Substitutions at the interface of a nanobody and a SLAP domain-containing protein

The starting design is a 113-residue nanobody modelled against a SLAP domain-containing protein from Gracilibacillus. Every structure and effect described here comes from computational prediction, and none has been confirmed by experiment.

The target sequence, which may be one domain of the protein, is: MQQLIFTEAWDRTISSQDRQRLETLFQQTKDTAHHDLSFTIVRIAVNHHNHLLVTVLIHNTSNQTIDLTCETIHLLSNKQFLSKLSITDPRLRLPTNTSMPWTFIFTDVTQPAEIDSSSMEMVTQA

The starting nanobody sequence is: QVQLVESGGGLVQPGRSLRLSCAASGYTGGINIAAWYRQAPGKQRELVASIINGGSTYYADSVKGRFTISRDNGKNTVYLQMNSLKPEDTAVYYCNVDFSDYWGQGTQVTVSS

In silico complex, binder last:
């Protein structure tokens, strides 16, 4: 049975409203994944360093632990490569049947304020 | 800055229908997640329905089968079709998109004899 978990940092800082929003998104998306590892994009933002922040709900719907530090994350816009990210954070190790929110920071996106989040996809490199 | 304008509310008799609209502006692109909430006097704002990019929907148990959330393709407009309205549906209805911290003024729905 799929479970939604939060890291300690997320638990400490998340508002009750955003927790409810993530719980609902989790219920909507936990059973619709077509791949063992998938990302549901919630929103994007641009920080004061002009970096693109992408908040997602990560789903591991497989029967095994997935360690994202072994993966390269690709960000696509309109099916075309936009950026990539190699993960070093050890908290991005998802147990079997576990979903977790996370914010990824992409530092090399040109004109991040111009990006249409609804055209975006996040995938691992195959 | 995101701006949300709700409309379509009114006073209706039980069993009637209303269609709410939400115009979202201040985006550079489309909407990933849209939702309708409602708040009755003295109660907390509660989620009524949501729709994500790709079309998956969620409904609160109290409105399943009576309410339908939808959106226009390529537009930043979100709708809530409310059928078979009951007095307990009386509330101010708010839309929200992409977990925004900004809220509009909402639109009042009153269901009364």
């Amino acid at each position: 049975m799929q479970q939604l978990i939060f890291t300690e940092a997320w638990d400490r800082t998340i508002s009750s409203q955003d927790r409810q929003r993530l719980e609902t998104l989790f219920q909507q998306t936990k059973d619709t994944a077509h791949h063992d590892l998938s990302f549901t994009i919630v929103r994007i933002a641009v920080n004061h360093h002009n970096h693109l922040l992408v908040t997602v709900l990560i789903h591991n719907t497989s029967n095994q632990t997935i360690d994202l530090t072994c993966e390269t994350i690709h960000l696509l816009s309109n099916k075309q490569f936009l950026s990539k990210l190699s993960i070093t954070d050890p908290r991005l190790r998802l147990p079997t049947n576990t979903s977790m929110p996370w914010t990824f920071i992409f530092t090399d996106v040109t004109q991040p304020a111009e990006i249409d989040s609804s055209s975006m996809e996040m995938v691992t490199q195959a | 800055q995101v701006q949300l304008v709700e409309s379509g509310g009114g006073l209706v008799q039980p069993g009637r229908s209303l269609r709410l609209s939400c115009a979202a502006s201040g985006y550079t692109g489309g909407i990933n997640i849209a939702a309708w909430y409602r708040q009755a006097p003295g109660k907390q704002r509660e989620l009524v329905a949501s729709i994500i990019n790709g079309g998956s929907t969620y409904y609160a148990d109290s409105v399943k089968g009576r309410f339908t959330i939808s959106r226009d393709n390529g537009k930043n407009t979100v709708y809530l079709q409310m059928n078979s309205l009951k007095p307990e549906d009386t509330a101010v209805y708010y839309c929200n998109v992409d977990f925004s911290d900004y809220w509009g003024q909402g639109t009042q729905v009153t269901v009364s004899s």

Residues are numbered sequentially along each chain, not by an antibody scheme. All three binding loops meet the target. In CDR3, Phe99 lies against target Arg21, Leu22, Val42 and Arg43, where a helix runs beside a strand, and its backbone hydrogen bonds to both arginines. Binder Tyr37, Asn96 and Ser100 also bond to target Arg21. In CDR2, Ser50 and Ser56 bond to target Gln28, while Tyr58 rests on target Thr24 and Gln28. In CDR1, Ile33 covers target Leu25 and Val42, and Thr28, Gly30 and Asn32 bond to target Ala113, Asp116 and Ser117, respectively. Each variant alters the best nanobody so far, called the current lead.

The first variant changes Gly29 to Gln and Asn32 to Lys, and its predicted affinity is lower. In the lead, Gly29 only brushes target Asp116, while Asn32 hydrogen bonds to target Ser117. The variant cannot be placed reliably, so its contacts are unknown. Either a less flexible loop or the loss of the asparagine amide could be responsible.

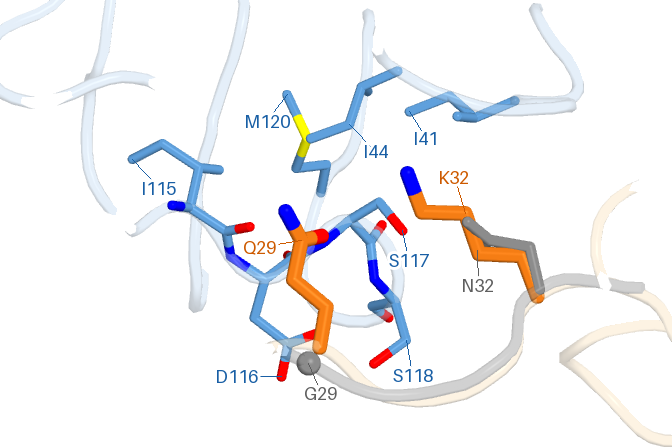
Gly29 to Gln and Asn32 to Lys are overlaid on the lead's pose, with old side chains gray, new ones orange and target residues, including Asp116 and Ser117, blue. Throughout, dashed lines are the polar contacts of just the one model drawn; the discussion ignores those that don't recur across predictions.

Changing Gly30 to Lys is expected to hurt. The glycine backbone hydrogen bonds to target Asp116, whereas the lysine variant has no dependable pose. Although lysine could in principle pair with that aspartate, the close approach that glycine permits may matter more.

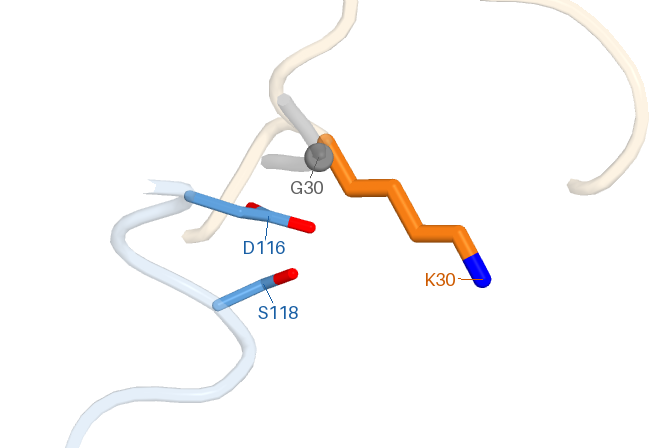
Gly30 to Lys is shown beside target Asp116 and Ser118.

Together, Ile31 to Asp and Phe99 to Tyr give a predicted loss. Ile31 scarcely reaches target Ser118, but Phe99 is surrounded by target side chains. One substitution brings a charge into CDR1 and the other adds a hydroxyl to a well-packed ring. With no settled pose for the variant, neither can be singled out.

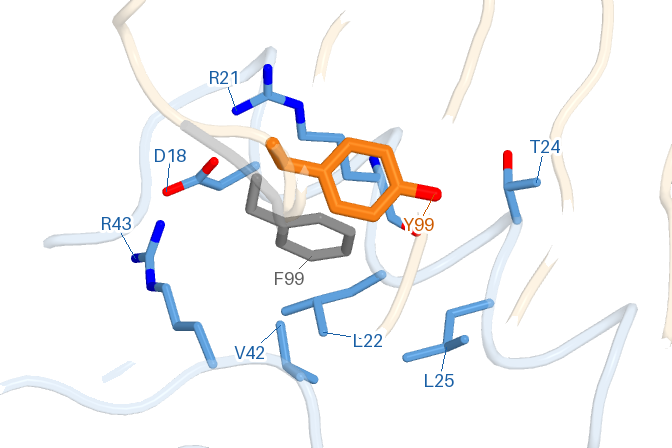
Phe99 to Tyr is overlaid on the lead's pose among target Arg21, Leu22, Val42 and Arg43.

A variant with Gly29 to Asp and Ser100 to Thr is less likely to bind, by the model. Its placement is uncertain, leaving at least two possible explanations. The new aspartate may be repelled by nearby target Asp116, or the branched threonine may disturb the backbone hydrogen bond that Ser100 makes to target Arg21. The starting design remains the lead.

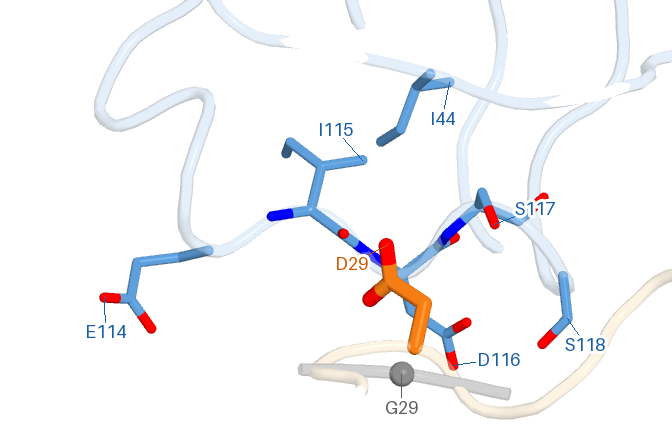
Gly29 to Asp is overlaid on the lead's pose near target Glu114, Asp116 and Ser117.

Combining Thr28 to Ile with Gly54 to Ser gives a predicted gain. Thr28 hydrogen bonds to the backbone of target Ala113, whereas Ile28 nestles against target Ile44, Val46 and Ala113, a nonpolar patch suited to a hydrocarbon side chain. Position 54 makes no lasting target contact as either glycine or serine. The new packing is a plausible cause, but an effect of serine on loop shape cannot be excluded. Both substitutions enter the current lead.

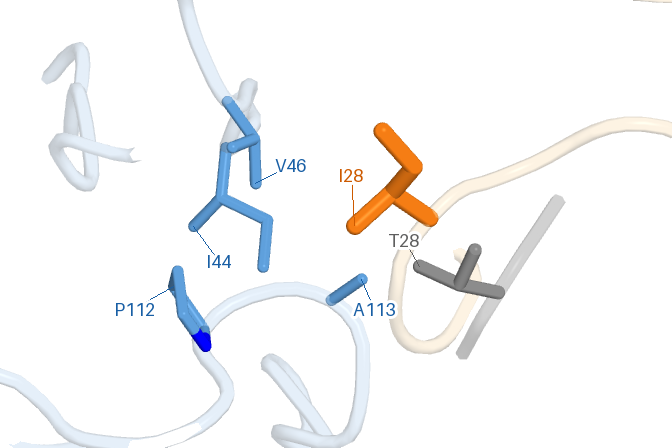
Thr28 to Ile is shown near target Ile44, Val46 and Ala113, with the old binder overlaid on the new pose.

For Gly30 to Arg, the predicted effect is strongly negative. In the current lead, the glycine backbone bonds to target Ser117, and with arginine no convincing arrangement emerges. As with lysine, a long, positively charged side chain seems to suit this closely fitted part of CDR1 poorly.

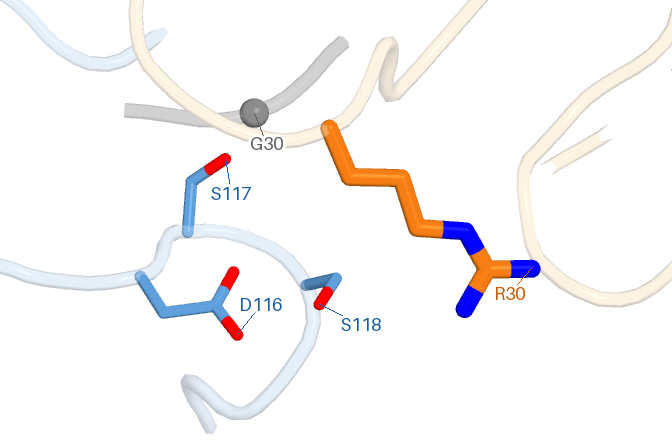
Gly30 to Arg is shown with target Asp116, Ser117 and Ser118.

In CDR3, Asp98 to Lys brings a large predicted loss. Asp98 lies against target Arg43, so the substitution would put a longer, positive side chain beside a positive partner. Repulsion or crowding is a reasonable inference, though the variant's pose is too uncertain to show either.

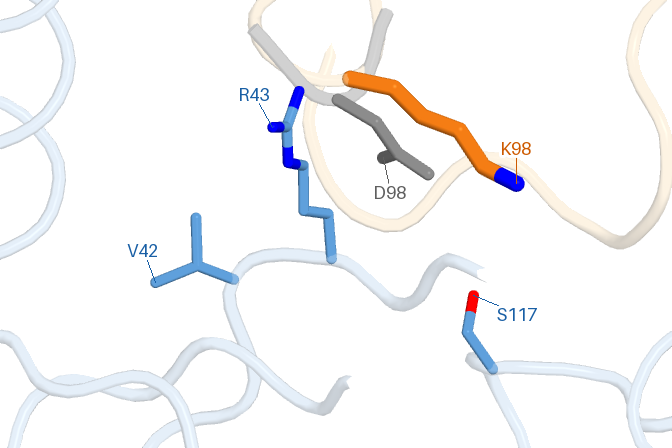
Asp98 to Lys is shown with target Val42, Arg43 and Ser117.

With Phe99 to Asn and Ser100 to Glu, predicted affinity is much lower. The lead's Phe99 contacts target Arg21, Leu22, Leu25 and Val42, a largely nonpolar surface that a small amide would cover poorly. Ser100 bonds through its backbone to target Arg21, and glutamate would add bulk and charge there. The variant has no reliable placement, and the two effects cannot be separated.

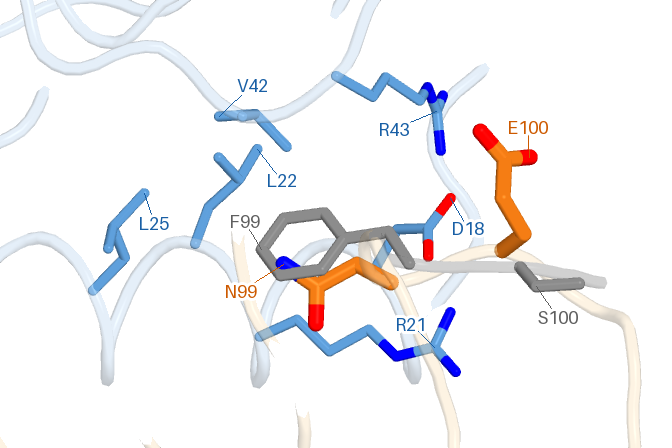
Phe99 to Asn and Ser100 to Glu are overlaid on the lead's pose near target Asp18, Arg21, Leu22 and Val42.

Changing Asp98 to Tyr is expected to hurt considerably. Aspartate fits alongside target Arg43, but the tyrosine variant finds no clear position on the target. Aromatic rings often stack well against arginine, so the result suggests that this site lacks the room or the geometry for one.

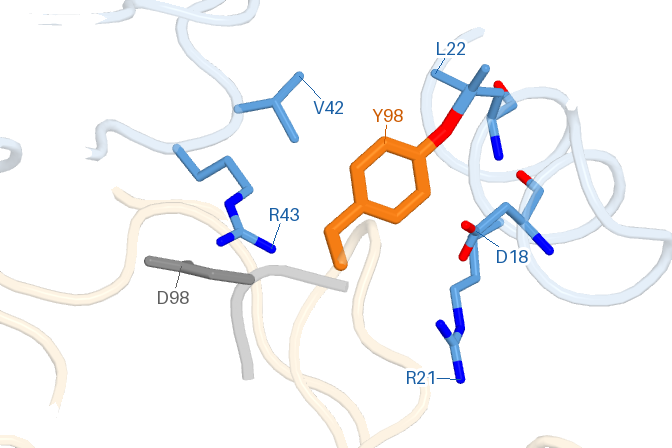
Asp98 to Tyr is shown with target Arg21, Val42 and Arg43.

The pair Gly30 to Ser and Ser50 to Trp makes the nanobody far less likely to bind, by the model. In the lead, the Gly30 backbone bonds to target Ser117 and Ser50 bonds to target Gln28. Tryptophan removes a hydroxyl and demands much more space, while serine restricts the backbone more than glycine does. Either could explain why no stable pose is predicted.

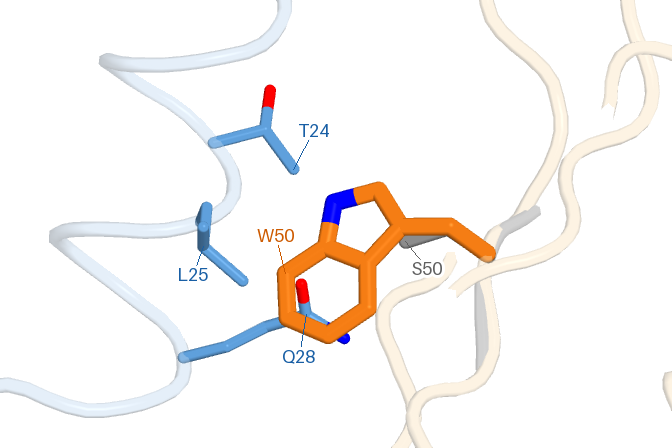
Ser50 to Trp is overlaid on the lead's pose beside target Thr24, Leu25 and Gln28.

The predicted effect of Asn53 to Ile is negative. In this lead, Asn53 only grazes target Ser117 and Ser118, and the variant cannot be positioned with confidence, so the contacts explain little. A wholly nonpolar side chain may be a poor neighbour for the two serines.

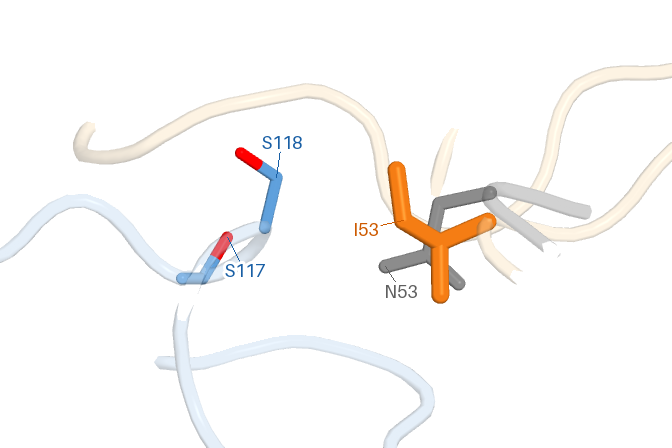
Asn53 to Ile is shown beside target Ser117 and Ser118.

Changing Asn32 to His leaves predicted affinity essentially unchanged. Asn32 touches target Ile41, Val42 and Ser117 and hydrogen bonds to the serine. His32 gives up that bond and lies against target Ile41 and Ile44. The ring's packing appears to offset what is lost, and the lead keeps asparagine.

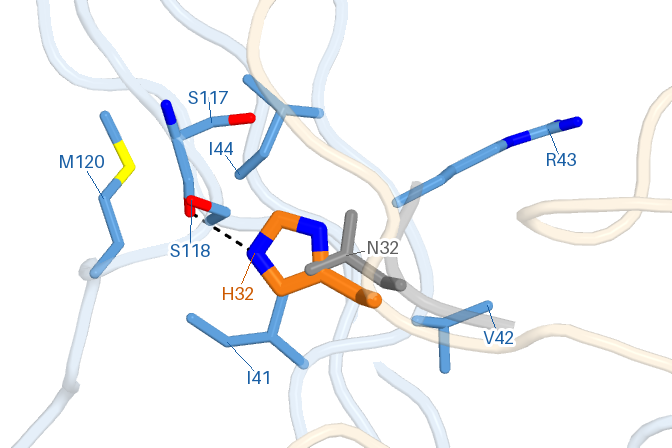
Asn32 to His is shown among target Ile41, Val42, Ile44 and Ser117.

Made alone, Phe99 to Tyr produces a large predicted loss. The only addition is a hydroxyl, yet the complex no longer has a well-defined pose. Phenylalanine sits among target Leu22, Leu25 and Val42, where that hydroxyl may find neither space nor a hydrogen bond partner. A conservative substitution can be costly at a closely packed position.

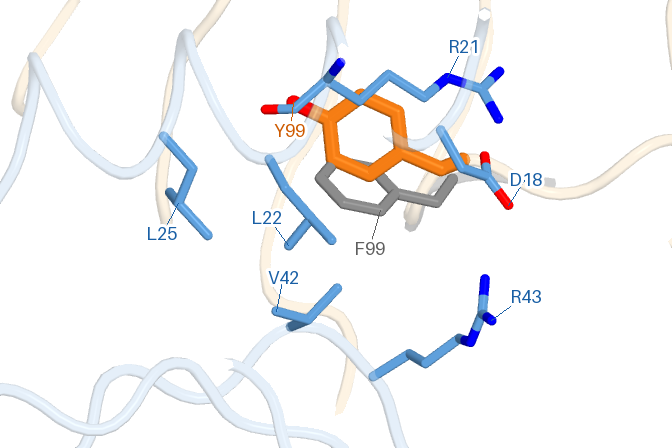
Phe99 to Tyr is overlaid on the lead's pose among target Arg21, Leu22, Leu25 and Val42.

Predicted affinity is lower with Ile51 to Asn. Ile51 makes only glancing contact with target Gln28, and the variant's placement is unresolved, so the interface offers no clear explanation. This residue usually faces into a nanobody's own fold, where a polar replacement might loosen the support for CDR2.

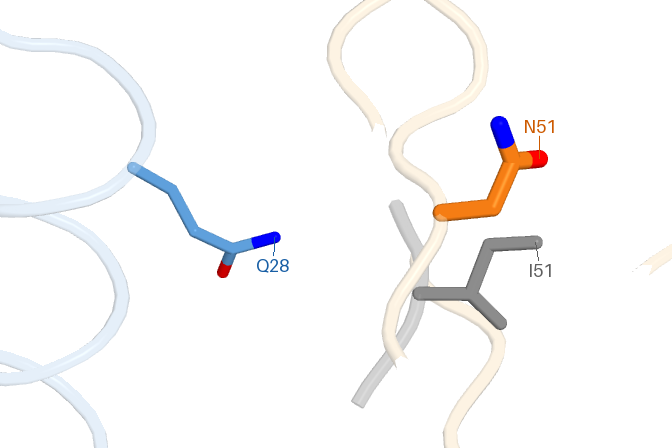
Ile51 to Asn is shown with target Gln28.

Changing Asp98 to Asn brings a large predicted gain. Asn98 still lies against target Arg43 and now also makes a backbone hydrogen bond to it. Elsewhere, binder Asn32 gains a bond to the backbone of target Ser117. Removing a negative charge beside arginine might seem unpromising, but the aspartate shows only packing there, with no salt bridge. A neutral group of similar size may let the loop settle more closely, which the larger lysine and tyrosine apparently do not. Asn98 joins the current lead.

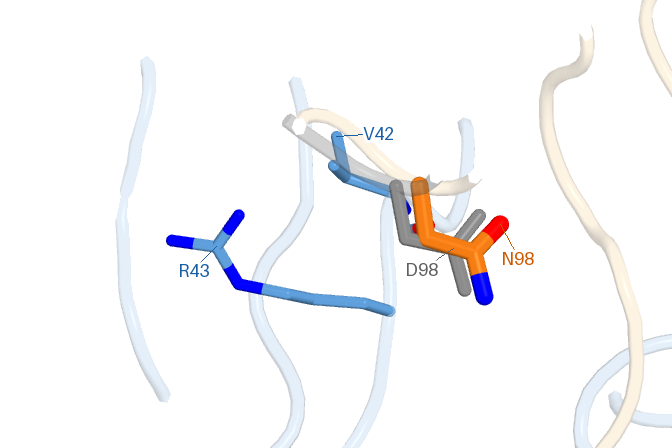
Asp98 to Asn is shown beside target Val42 and Arg43.

The substitution Asn53 to Thr is expected to help. In the current lead, Asn53 hydrogen bonds to the backbone of target Ser118, and Thr53 instead rests against that residue. Binder Ile28 also loses its contact with target Val46, so the contacts alone do not account for the gain. Threonine is branched like the isoleucine tried on the previous lead, but its smaller size and hydroxyl may suit this polar spot better. Thr53 is carried forward.

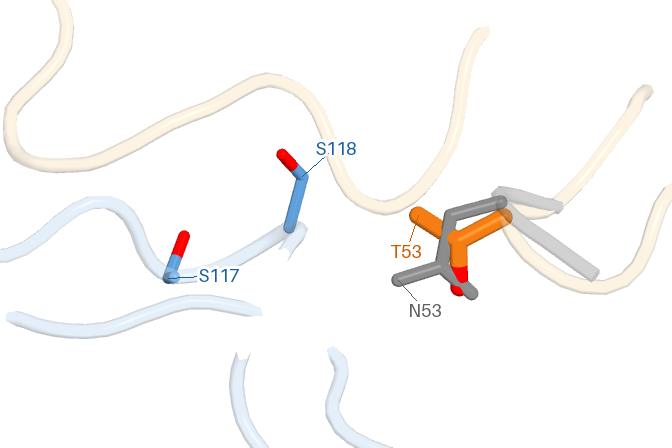
Asn53 to Thr is shown beside target Ser117 and Ser118.

With Ser100 to Tyr, the nanobody is less likely to bind, by the model. The backbone hydrogen bond to target Arg21 disappears, and the tyrosine leans on target Arg43 instead. The new packing apparently does not repay the lost bond, which shows how a side chain substitution can disturb a contact made by the backbone.

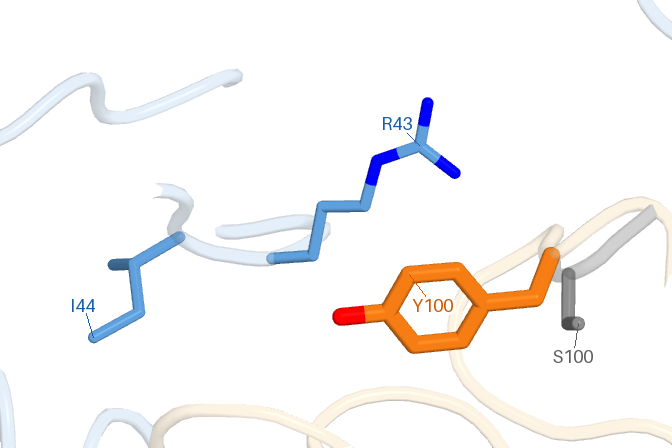
Ser100 to Tyr is shown with target Arg43 and Ile44.

For Ser50 to Leu, the predicted effect is strongly negative. Serine hydrogen bonds to target Gln28, which leucine's larger, nonpolar side chain cannot do, and the variant has no trustworthy pose. This suggests a need for a small polar residue, consistent with the earlier variant that carries tryptophan here.

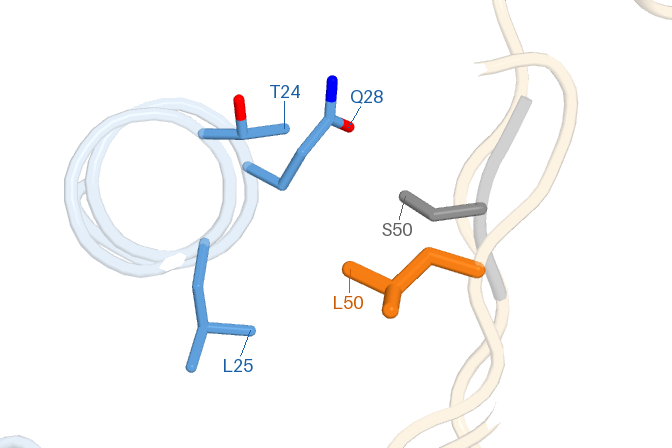
Ser50 to Leu is shown with target Thr24, Leu25 and Gln28.

The best design overall carries Thr28 to Ile, Asn53 to Thr, Gly54 to Ser and Asp98 to Asn, and its predicted affinity is much higher than that of the starting design. Its sequence is: QVQLVESGGGLVQPGRSLRLSCAASGYIGGINIAAWYRQAPGKQRELVASIITSGSTYYADSVKGRFTISRDNGKNTVYLQMNSLKPEDTAVYYCNVNFSDYWGQGTQVTVSS

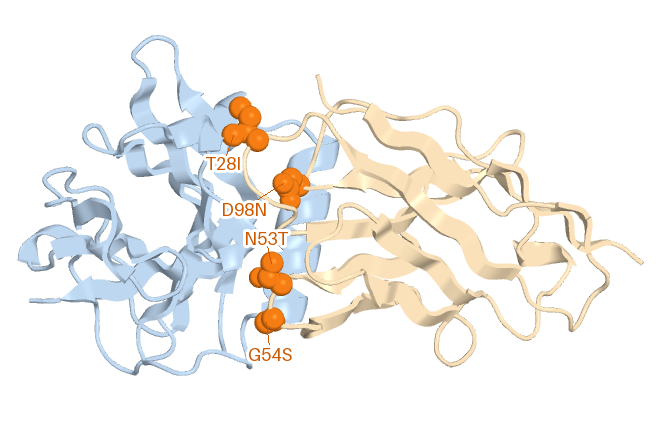
The final complex is shown with the target pale blue, the binder pale orange and the side chains that differ from the start as orange spheres.

The predictions favor a binder whose CDR3 places phenylalanine at position 99 against target Arg21, Leu22, Leu25 and Val42. On either side, a compact, neutral Asn98 and a small Ser100 support backbone hydrogen bonds to target Arg43 and Arg21. In CDR2, they favor a small polar Ser50 that joins Ser56 and Tyr58 around target Gln28, with isoleucine kept at 51 and threonine at 53 against target Ser118. In CDR1, they favor glycine at 30 beside target Ser117 and accept either asparagine or histidine at 32. Nonpolar Ile28 suits target Ile44 and Ala113, although its predicted benefit is seen only together with Ser54.

The changes to avoid, on these predictions, are long positive side chains at binder position 30, bulky nonpolar ones at 50, asparagine at 51, isoleucine at 53, lysine or tyrosine at 98, an added hydroxyl at 99 and a large ring at 100. Across this site, the model prefers nonpolar side chains on the target's nonpolar patches and compact residues around its hydrogen bond partners.